The target is a TIGR03086 family protein from Actinomycetota. The site considered here is mostly helical and rich in alanine, valine and glycine, with adjoining loops that contribute phenylalanine and several polar residues. The binder is a helical minibinder of 64 residues.

Target sequence: MSLDAAAYQRAAAHFGETIVELSDEEWELTTHPGDWTVITTVAWVVVGDAQLSAAAAGQALQSVGEFDAAVLGGNPVAAWRGTAVGAIGALRDIDPAGTIVPHEQGPILLGDLLAQRISENLVRAWDIGQATGRPVELPEDLVDGCLDFWAEHADAVLAGGILPDQPVAPPADASIIDRFLALMGRSA

Starting binder sequence: MSIAEIVREIVEELLEEYGLPGAVTEEEIENSIKALEALDKLGFDFSRQQMKDIIYYMYIAPKL

The predicted pose of the binder on its target:
């Protein structure tokens, strides 16, 4: 499956469905790996979607260093909506496959950043589902597209901080979902 | 202009444009300022139009 702006919109909507009904207590639960709170995990997704908006506007991007929940402005769902829908809007008239974006460690294709954002929206939704006990079903067609993308781009600049330093081999007979989770460093 | 001044201008424009006087609270304005200032500190250089789009989806669109 080709990972385009419509695929990103689906992944972002899926992430949004995961967070809109969370209770105050659920926001304080811990996701794994990394032992972030749910609110910190959402802040990371917001930062990444803001990078997508900036890249679509032609900005040169630097690697994000330390971040915190301040990007959520005290209302995580509103901040997520503003940045995710803003990113969807920023992509409206752009061909990601034909767009080169300056990056601190070398130019990247906007389409490759888009694939990374799809992967992150999917796997972070799964992390929140695990933390809250509200299981998240990942769309298999999007997951298949992400697996295909990373098979060709695992050594790319965009893999840094996204794929684990040491890949985990999936079990024999792993489902497509279990293969994606293993690729991203999660234990199904 | 500071991000705070820009955000307040944008909110006024949106409230007038959509006919929603008083629909965005002071707390919502301050939350928008905090979020956009935090993104600015991370190195994002959003245009006024990008900030307007973000604020619109944060607080205006849900009220329409």
């Amino acid at each position: 499956m080709s990972l385009d702006a419509a695929a990103y919109q689906r992944a972002a909507a899926h992430f949004g469905e995961t967070i809109v009904e969370l209770s105050d207590e659920e926001w304080e639960l811990t996701t794994h790996p990394g032992d972030w709170t749910v609110i910190t995990t959402v802040a990371w997704v917001v930062v990444g979607d803001a990078q997508l908006s900036a890249a679509a506007a032609g900005q040169a991007l630097q690697s994000v260093g330390e971040f915190d929940a301040a990007v959520l402005g005290g209302n995580p769902v509103a901040a997520w909506r503003g940045t995710a829908v803003g990113a969807i809007g920023a992509l409206r008239d752009i061909d990601p496959a034909g767009t080169i974006v300056p990056h601190e460690q070398g130019p990247i294709l906007l389409g490759d950043l888009l694939a990374q954002r799809i992967s992150e929206n999917l796997v972070r939704a799964w992390d929140i589902g695990q933390a809250t006990g509200r299981p998240v079903e990942l769309p298999e067609d999007l997951v298949d597209g992400c697996l295909d993308f990373w098979a060709e781009h695992a050594d790319a600049v965009l893999a840094g901080g996204i794929l684990p330093d040491q890949p985990v081999a999936p079990p024999a007979d792993a489902s497509i979902i279990d293969r994606f989770l293993a690729l991203m460093g999660r234990s199904a | 202009m500071s991000i705070a001044e820009i955000v307040r201008e944008i909110v006024e424009e949106l409230l007038e444009e959509y006919g929603l006087p008083g629909a965005v609270t002071e707390e919502e304005i301050e939350n928008s300022i905090k979020a956009l200032e935090a993104l600015d500190k991370l190195g994002f250089d959003f245009s006024r139009q990008q900030m307007k789009d973000i604020i619109y989806y944060m607080y205006i669109a849900p009220k329409l």

Initially, the binder's second helix lies along target F67, A70, V71 and G73. The following loop reaches target V47, A50, Q51, A54 and Q59, and the third helix covers the stretch from target A78 to V85. Each step makes a substitution in the binder and compares it with the current lead, at first the starting design. All structures and binding effects are computed rather than measured, and may be mistaken.

## Step 1: F46L

F46L gives a much lower predicted affinity. The binder's loop phenylalanine rests against target A50, whereas leucine only grazes target Q59. Binder Q50 gains a hydrogen bond to the backbone of target S53, and binder I54 meets target T83, but these apparently cannot replace the ring's packing.

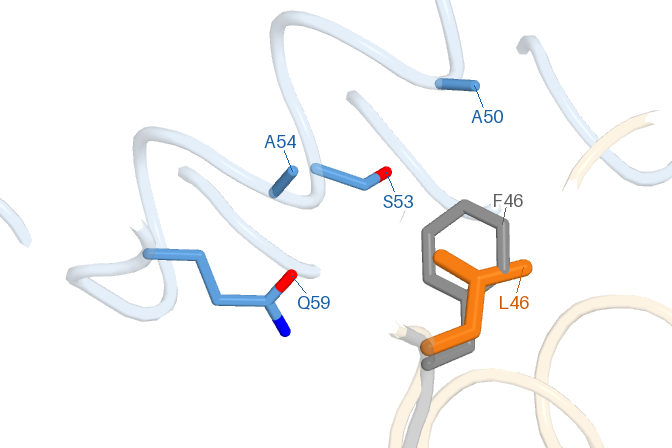
F46L near target A50, S53, A54 and Q59, with the old side chain gray, the new one orange and target residues blue. Dashes in these pictures mark polar contacts in a single prediction; a bond that most other predictions lack is treated as absent in the text.

## Step 2: A61M

A61M leaves predicted affinity about the same. This third-helix alanine has no stable contact with the target, and the longer methionine merely brushes target R81, probably burying little extra surface.

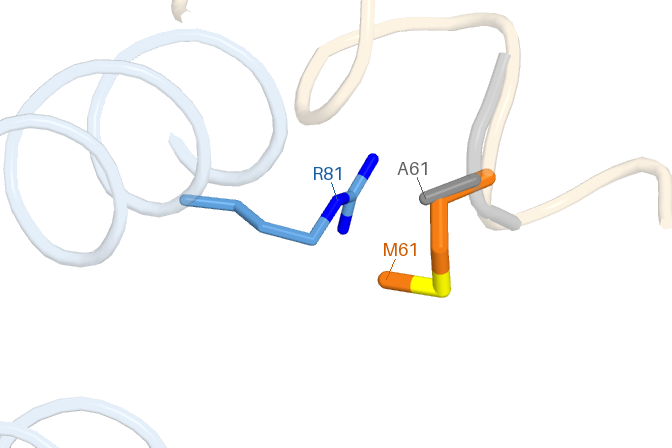
A61M beside target R81.

## Step 3: F44Y

With F44Y, the calculation shows no real preference. Tyrosine preserves this loop position's packing against target V47, A50, Q51 and A54, and adds a hydrogen bond to the V47 backbone. Binder F46 shifts from target A50 to A54, and the bond from binder Q50 to target S53 appears again. Such bonds may only repay the cost of removing polar groups from water.

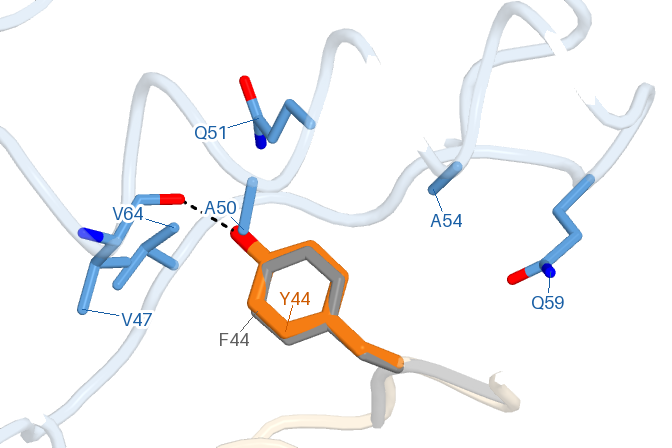
F44Y among target V47, A50, Q51 and A54.

## Step 4: K34N

K34N comes out level in the prediction. Lysine on the second helix lies against target G73, while the shorter asparagine makes only glancing contact with target A70 and G73. The lysine's packing therefore seems to contribute little.

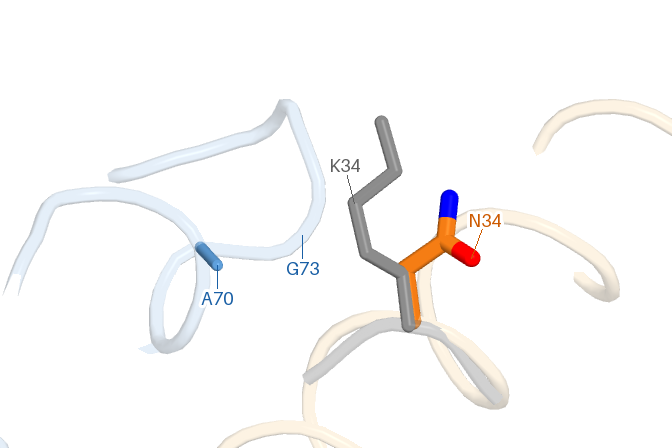
K34N near target A70 and G73.

## Step 5: L42F

L42F is strongly disfavored by the calculation. Leucine, late in the second helix, packs against target F67, but the phenylalanine variant cannot be placed reliably on the target. The larger, rigid ring may not fit the space available.

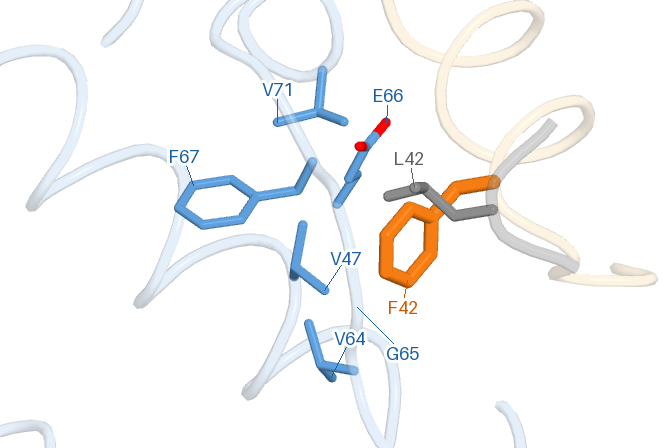
L42F with target V47, V64, F67 and V71.

## Step 6: L39M

Predicted affinity is essentially unchanged by L39M. The second-helix leucine contacts target V71, and flexible methionine extends this to target V46 and A50. Binder Q50 bonds to target S53, but binder F46 loses target A50, so the changes may offset each other.

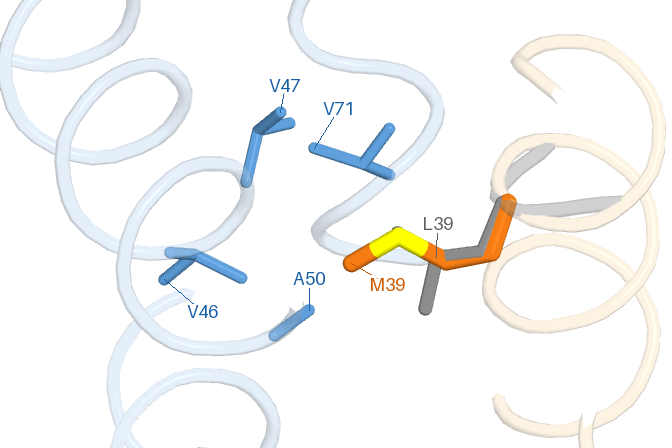
L39M near target V46, A50 and V71.

## Step 7: M51K

M51K comes out ahead in the prediction and becomes the current lead. Neither methionine nor lysine at this third-helix position touches the target consistently. Binder Q50 gains its hydrogen bond to the target S53 backbone, but that bond also appeared in variants that did not improve. The contacts do not explain the gain.

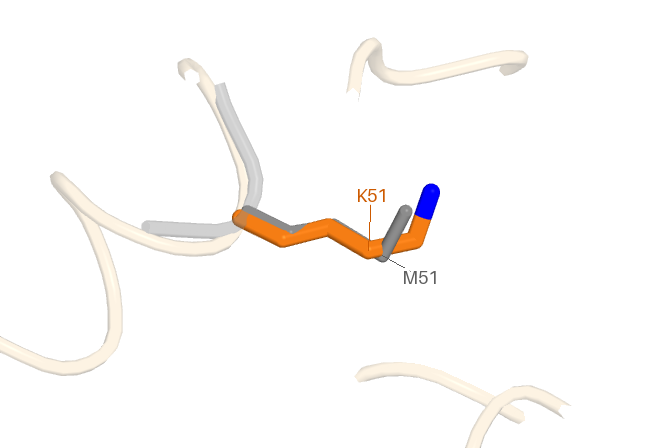
M51K, with no target residue close enough to be drawn.

## Step 8: E16K

E16K, added to the M51K design, has no appreciable effect on predicted affinity. The position lies on the first helix and makes no lasting target contact with either side chain, which may be why reversing its charge matters so little.

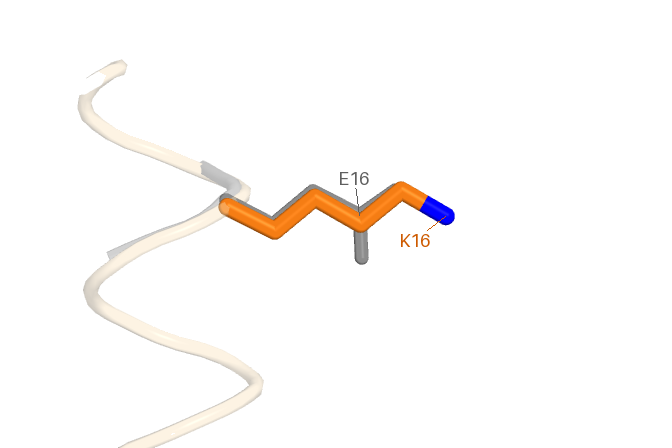
E16K, with no target residue near enough to show.

## Step 9: A38G

The calculation scarcely distinguishes A38G from the current lead. Removing the methyl group from this second-helix position reduces its packing on target A70 and V71 to a light touch, while binder F44 gains contact with target A54. The methyl appears dispensable, even though glycine generally destabilizes helices.

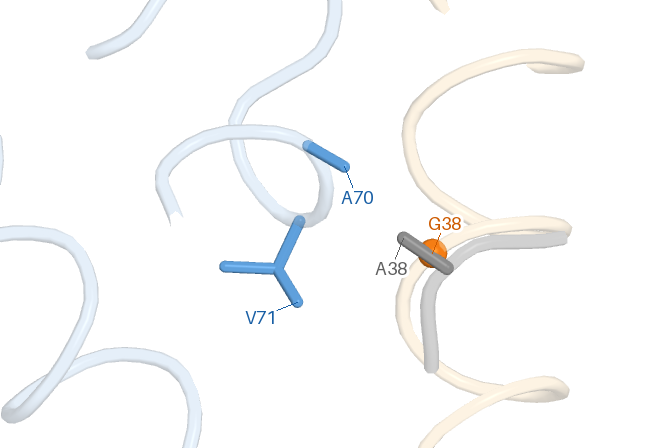
A38G opposite target A70 and V71.

## Step 10: A35V

Predicted affinity is higher with A35V, which joins M51K in the current lead. Alanine on the second helix only skims target A70, V71, L72 and G73, whereas valine packs against V71 and L72. Its additional methyl groups plausibly fill a gap beside these hydrophobic residues.

The surrounding contacts adjust too. Binder N31 moves from target G73 to a hydrogen bond with the G74 backbone, binder F44 packs on target A54, and binder F46 gains target S53.

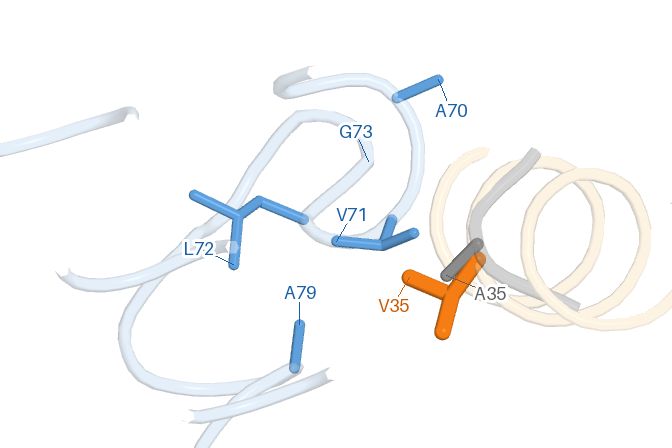
A35V beside target A70, V71, L72 and G73.

## Step 11: L42I

L42I ties with the current lead in the prediction. Isoleucine keeps leucine's contact with target F67 and adds target V64, while binder Y57 gains target G82 and G86. Taken with L42F, this suggests that the position accepts aliphatic side chains of leucine's size more readily than an aromatic ring.

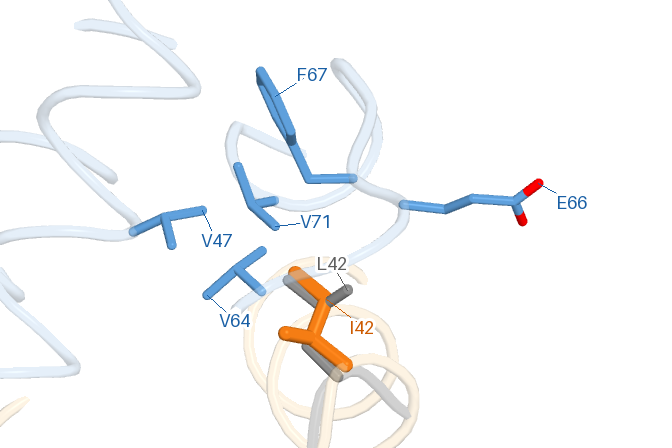
L42I near target V64 and F67.

## Step 12: Y57L

Y57L makes little difference to predicted affinity. Like tyrosine, leucine at this third-helix position packs against target V85 and hydrogen-bonds through its backbone to target R81. Neither interaction seems to need the ring or its hydroxyl.

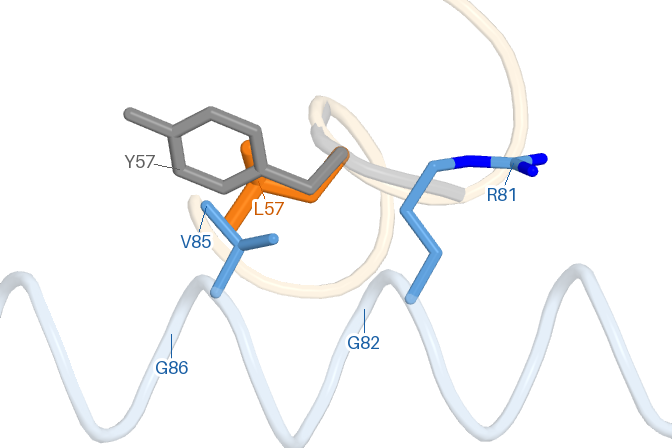
Y57L with target R81, G82, V85 and G86.

## Step 13: D45E

For D45E, the computed result is again about even. This loop residue bonds to target Q59 through its backbone, so lengthening the side chain can leave the bond intact. Binder F44 loses target A54 and binder F46 loses target S53, with no evident penalty.

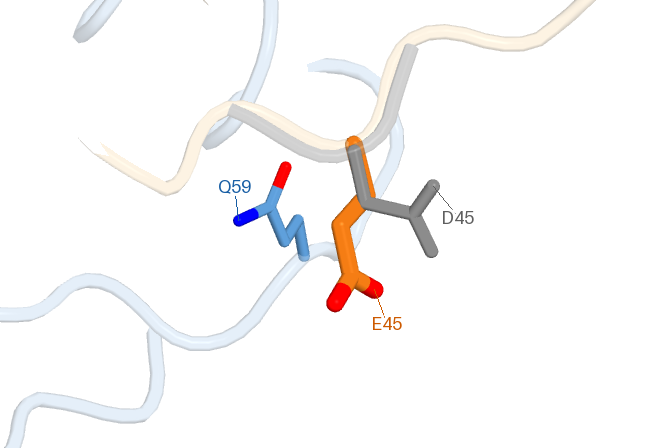
D45E next to target Q59.

## Step 14: N31F

N31F falls far behind in the prediction. The second-helix asparagine sits against target G74 and hydrogen-bonds to its backbone, while the phenylalanine variant has no dependable modelled pose. Phenylalanine cannot form that side-chain bond and may also crowd the target loop, but this step cannot separate the two effects.

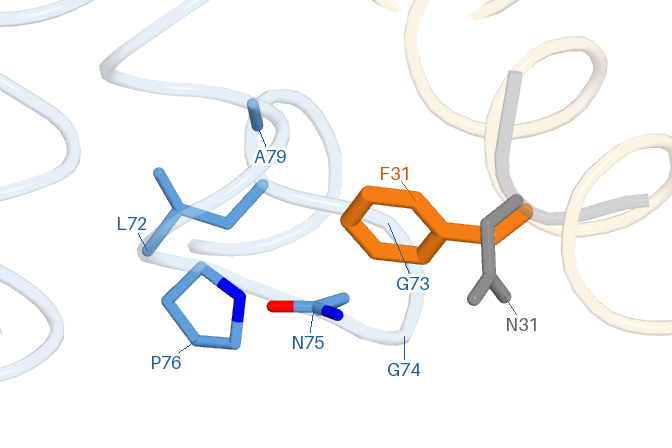
N31F laid onto the earlier design's pose, near target G73, G74 and N75.

## Step 15: K34E

K34E is neither favored nor disfavored by the calculation. Glutamate lies against target G73 as lysine does, despite its opposite charge. Together with K34N, this implies that the position depends little on charge or length among the polar residues tried.

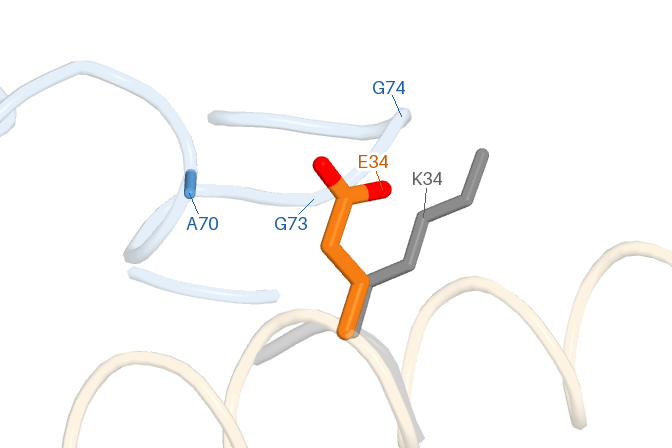
K34E near target A70, G73 and G74.

## Step 16: F44S

Predicted affinity is far lower with F44S. Phenylalanine covers target V47, A50, Q51 and A54, and with serine the complex is no longer modelled with confidence. Since tyrosine was tolerated, the likely requirement is a large side chain that covers this mostly nonpolar patch, which small, polar serine cannot do.

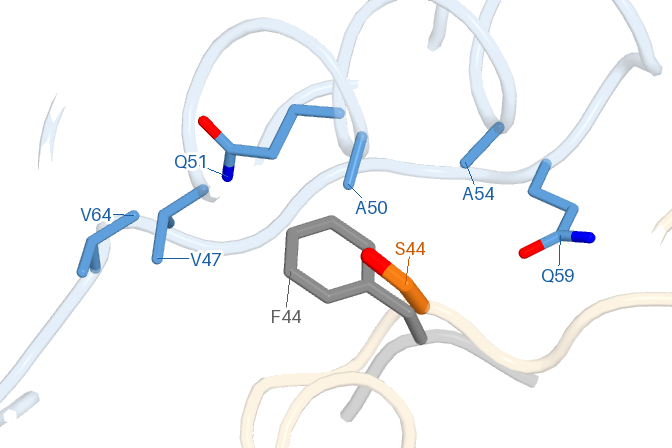
F44S among target V47, A50, Q51 and A54.

## Step 17: F46L

F46L, now made in the A35V/M51K design, comes out far behind in the prediction. Phenylalanine here spans target A50, S53 and A54, while leucine holds no stable target contact. The same outcome in both backgrounds suggests that hydrophobicity alone is insufficient, and that the ring's reach or flat shape matters.

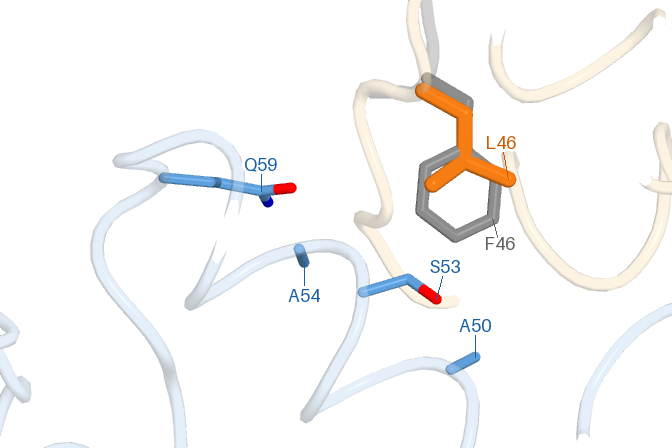
F46L with target A50, S53, A54 and Q59.

## Step 18: I54F

The calculation disfavors I54F. Isoleucine on the third helix packs against target G82, and phenylalanine reaches T83 as well. Binder Y57 gains target G86, but binder F46 loses target S53. That loss was harmless with D45E, so the contacts offer no clear explanation, though the ring may be too bulky for such a close approach to the target helix.

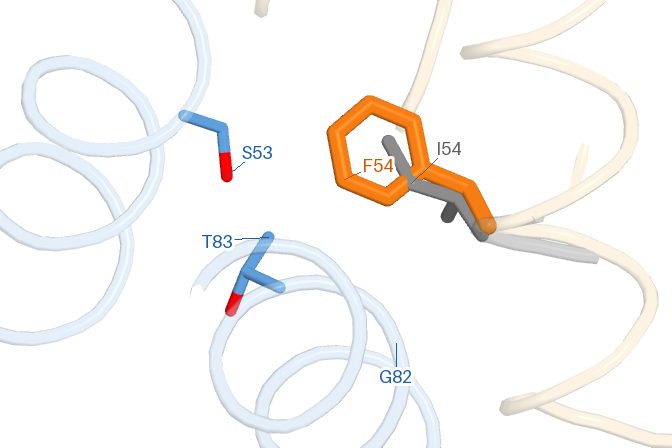
I54F near target S53, G82 and T83.

## The resulting design

The best design carries A35V/M51K. Its predicted affinity is much higher than that of the starting design, and its interface is modelled with confidence.

Final binder sequence: MSIAEIVREIVEELLEEYGLPGAVTEEEIENSIKVLEALDKLGFDFSRQQKKDIIYYMYIAPKL

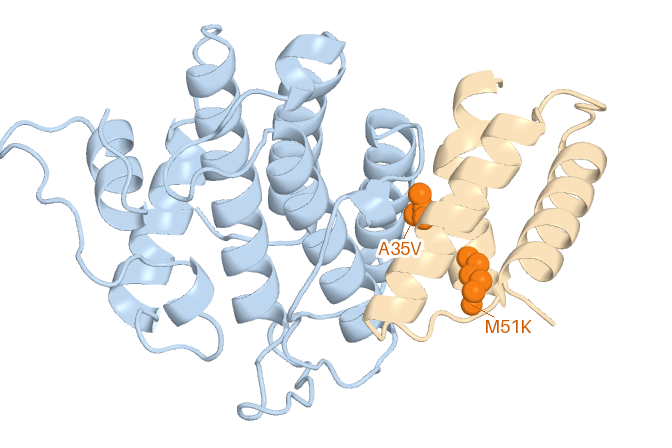
The final complex, with the target pale blue, the binder pale orange and the side chains changed by A35V/M51K as orange spheres.

## What the predictions favor

The predictions favor aromatic side chains in the binder's loop, over the patch around target A50 and A54: phenylalanine or tyrosine at position 44, and phenylalanine at 46. On the second helix, they favor asparagine at 31 against the target G74 backbone, valine at 35 against target V71 and L72, and leucine or isoleucine at 42 against target F67. On the third helix, isoleucine at 54 suits target G82, and lysine is preferred to methionine at 51 for reasons the contacts do not reveal. Binder M58, Y59 and P62 also belong to the modelled interface, but remain untested.

Binder positions 16, 34, 38, 39, 45, 57 and 61 tolerate the substitutions tried, and additional contacts alone do not reliably raise predicted affinity. The changes to avoid, according to the calculations, are replacing the loop rings with serine at 44 or leucine at 46, and introducing phenylalanine at 31, 42 or 54.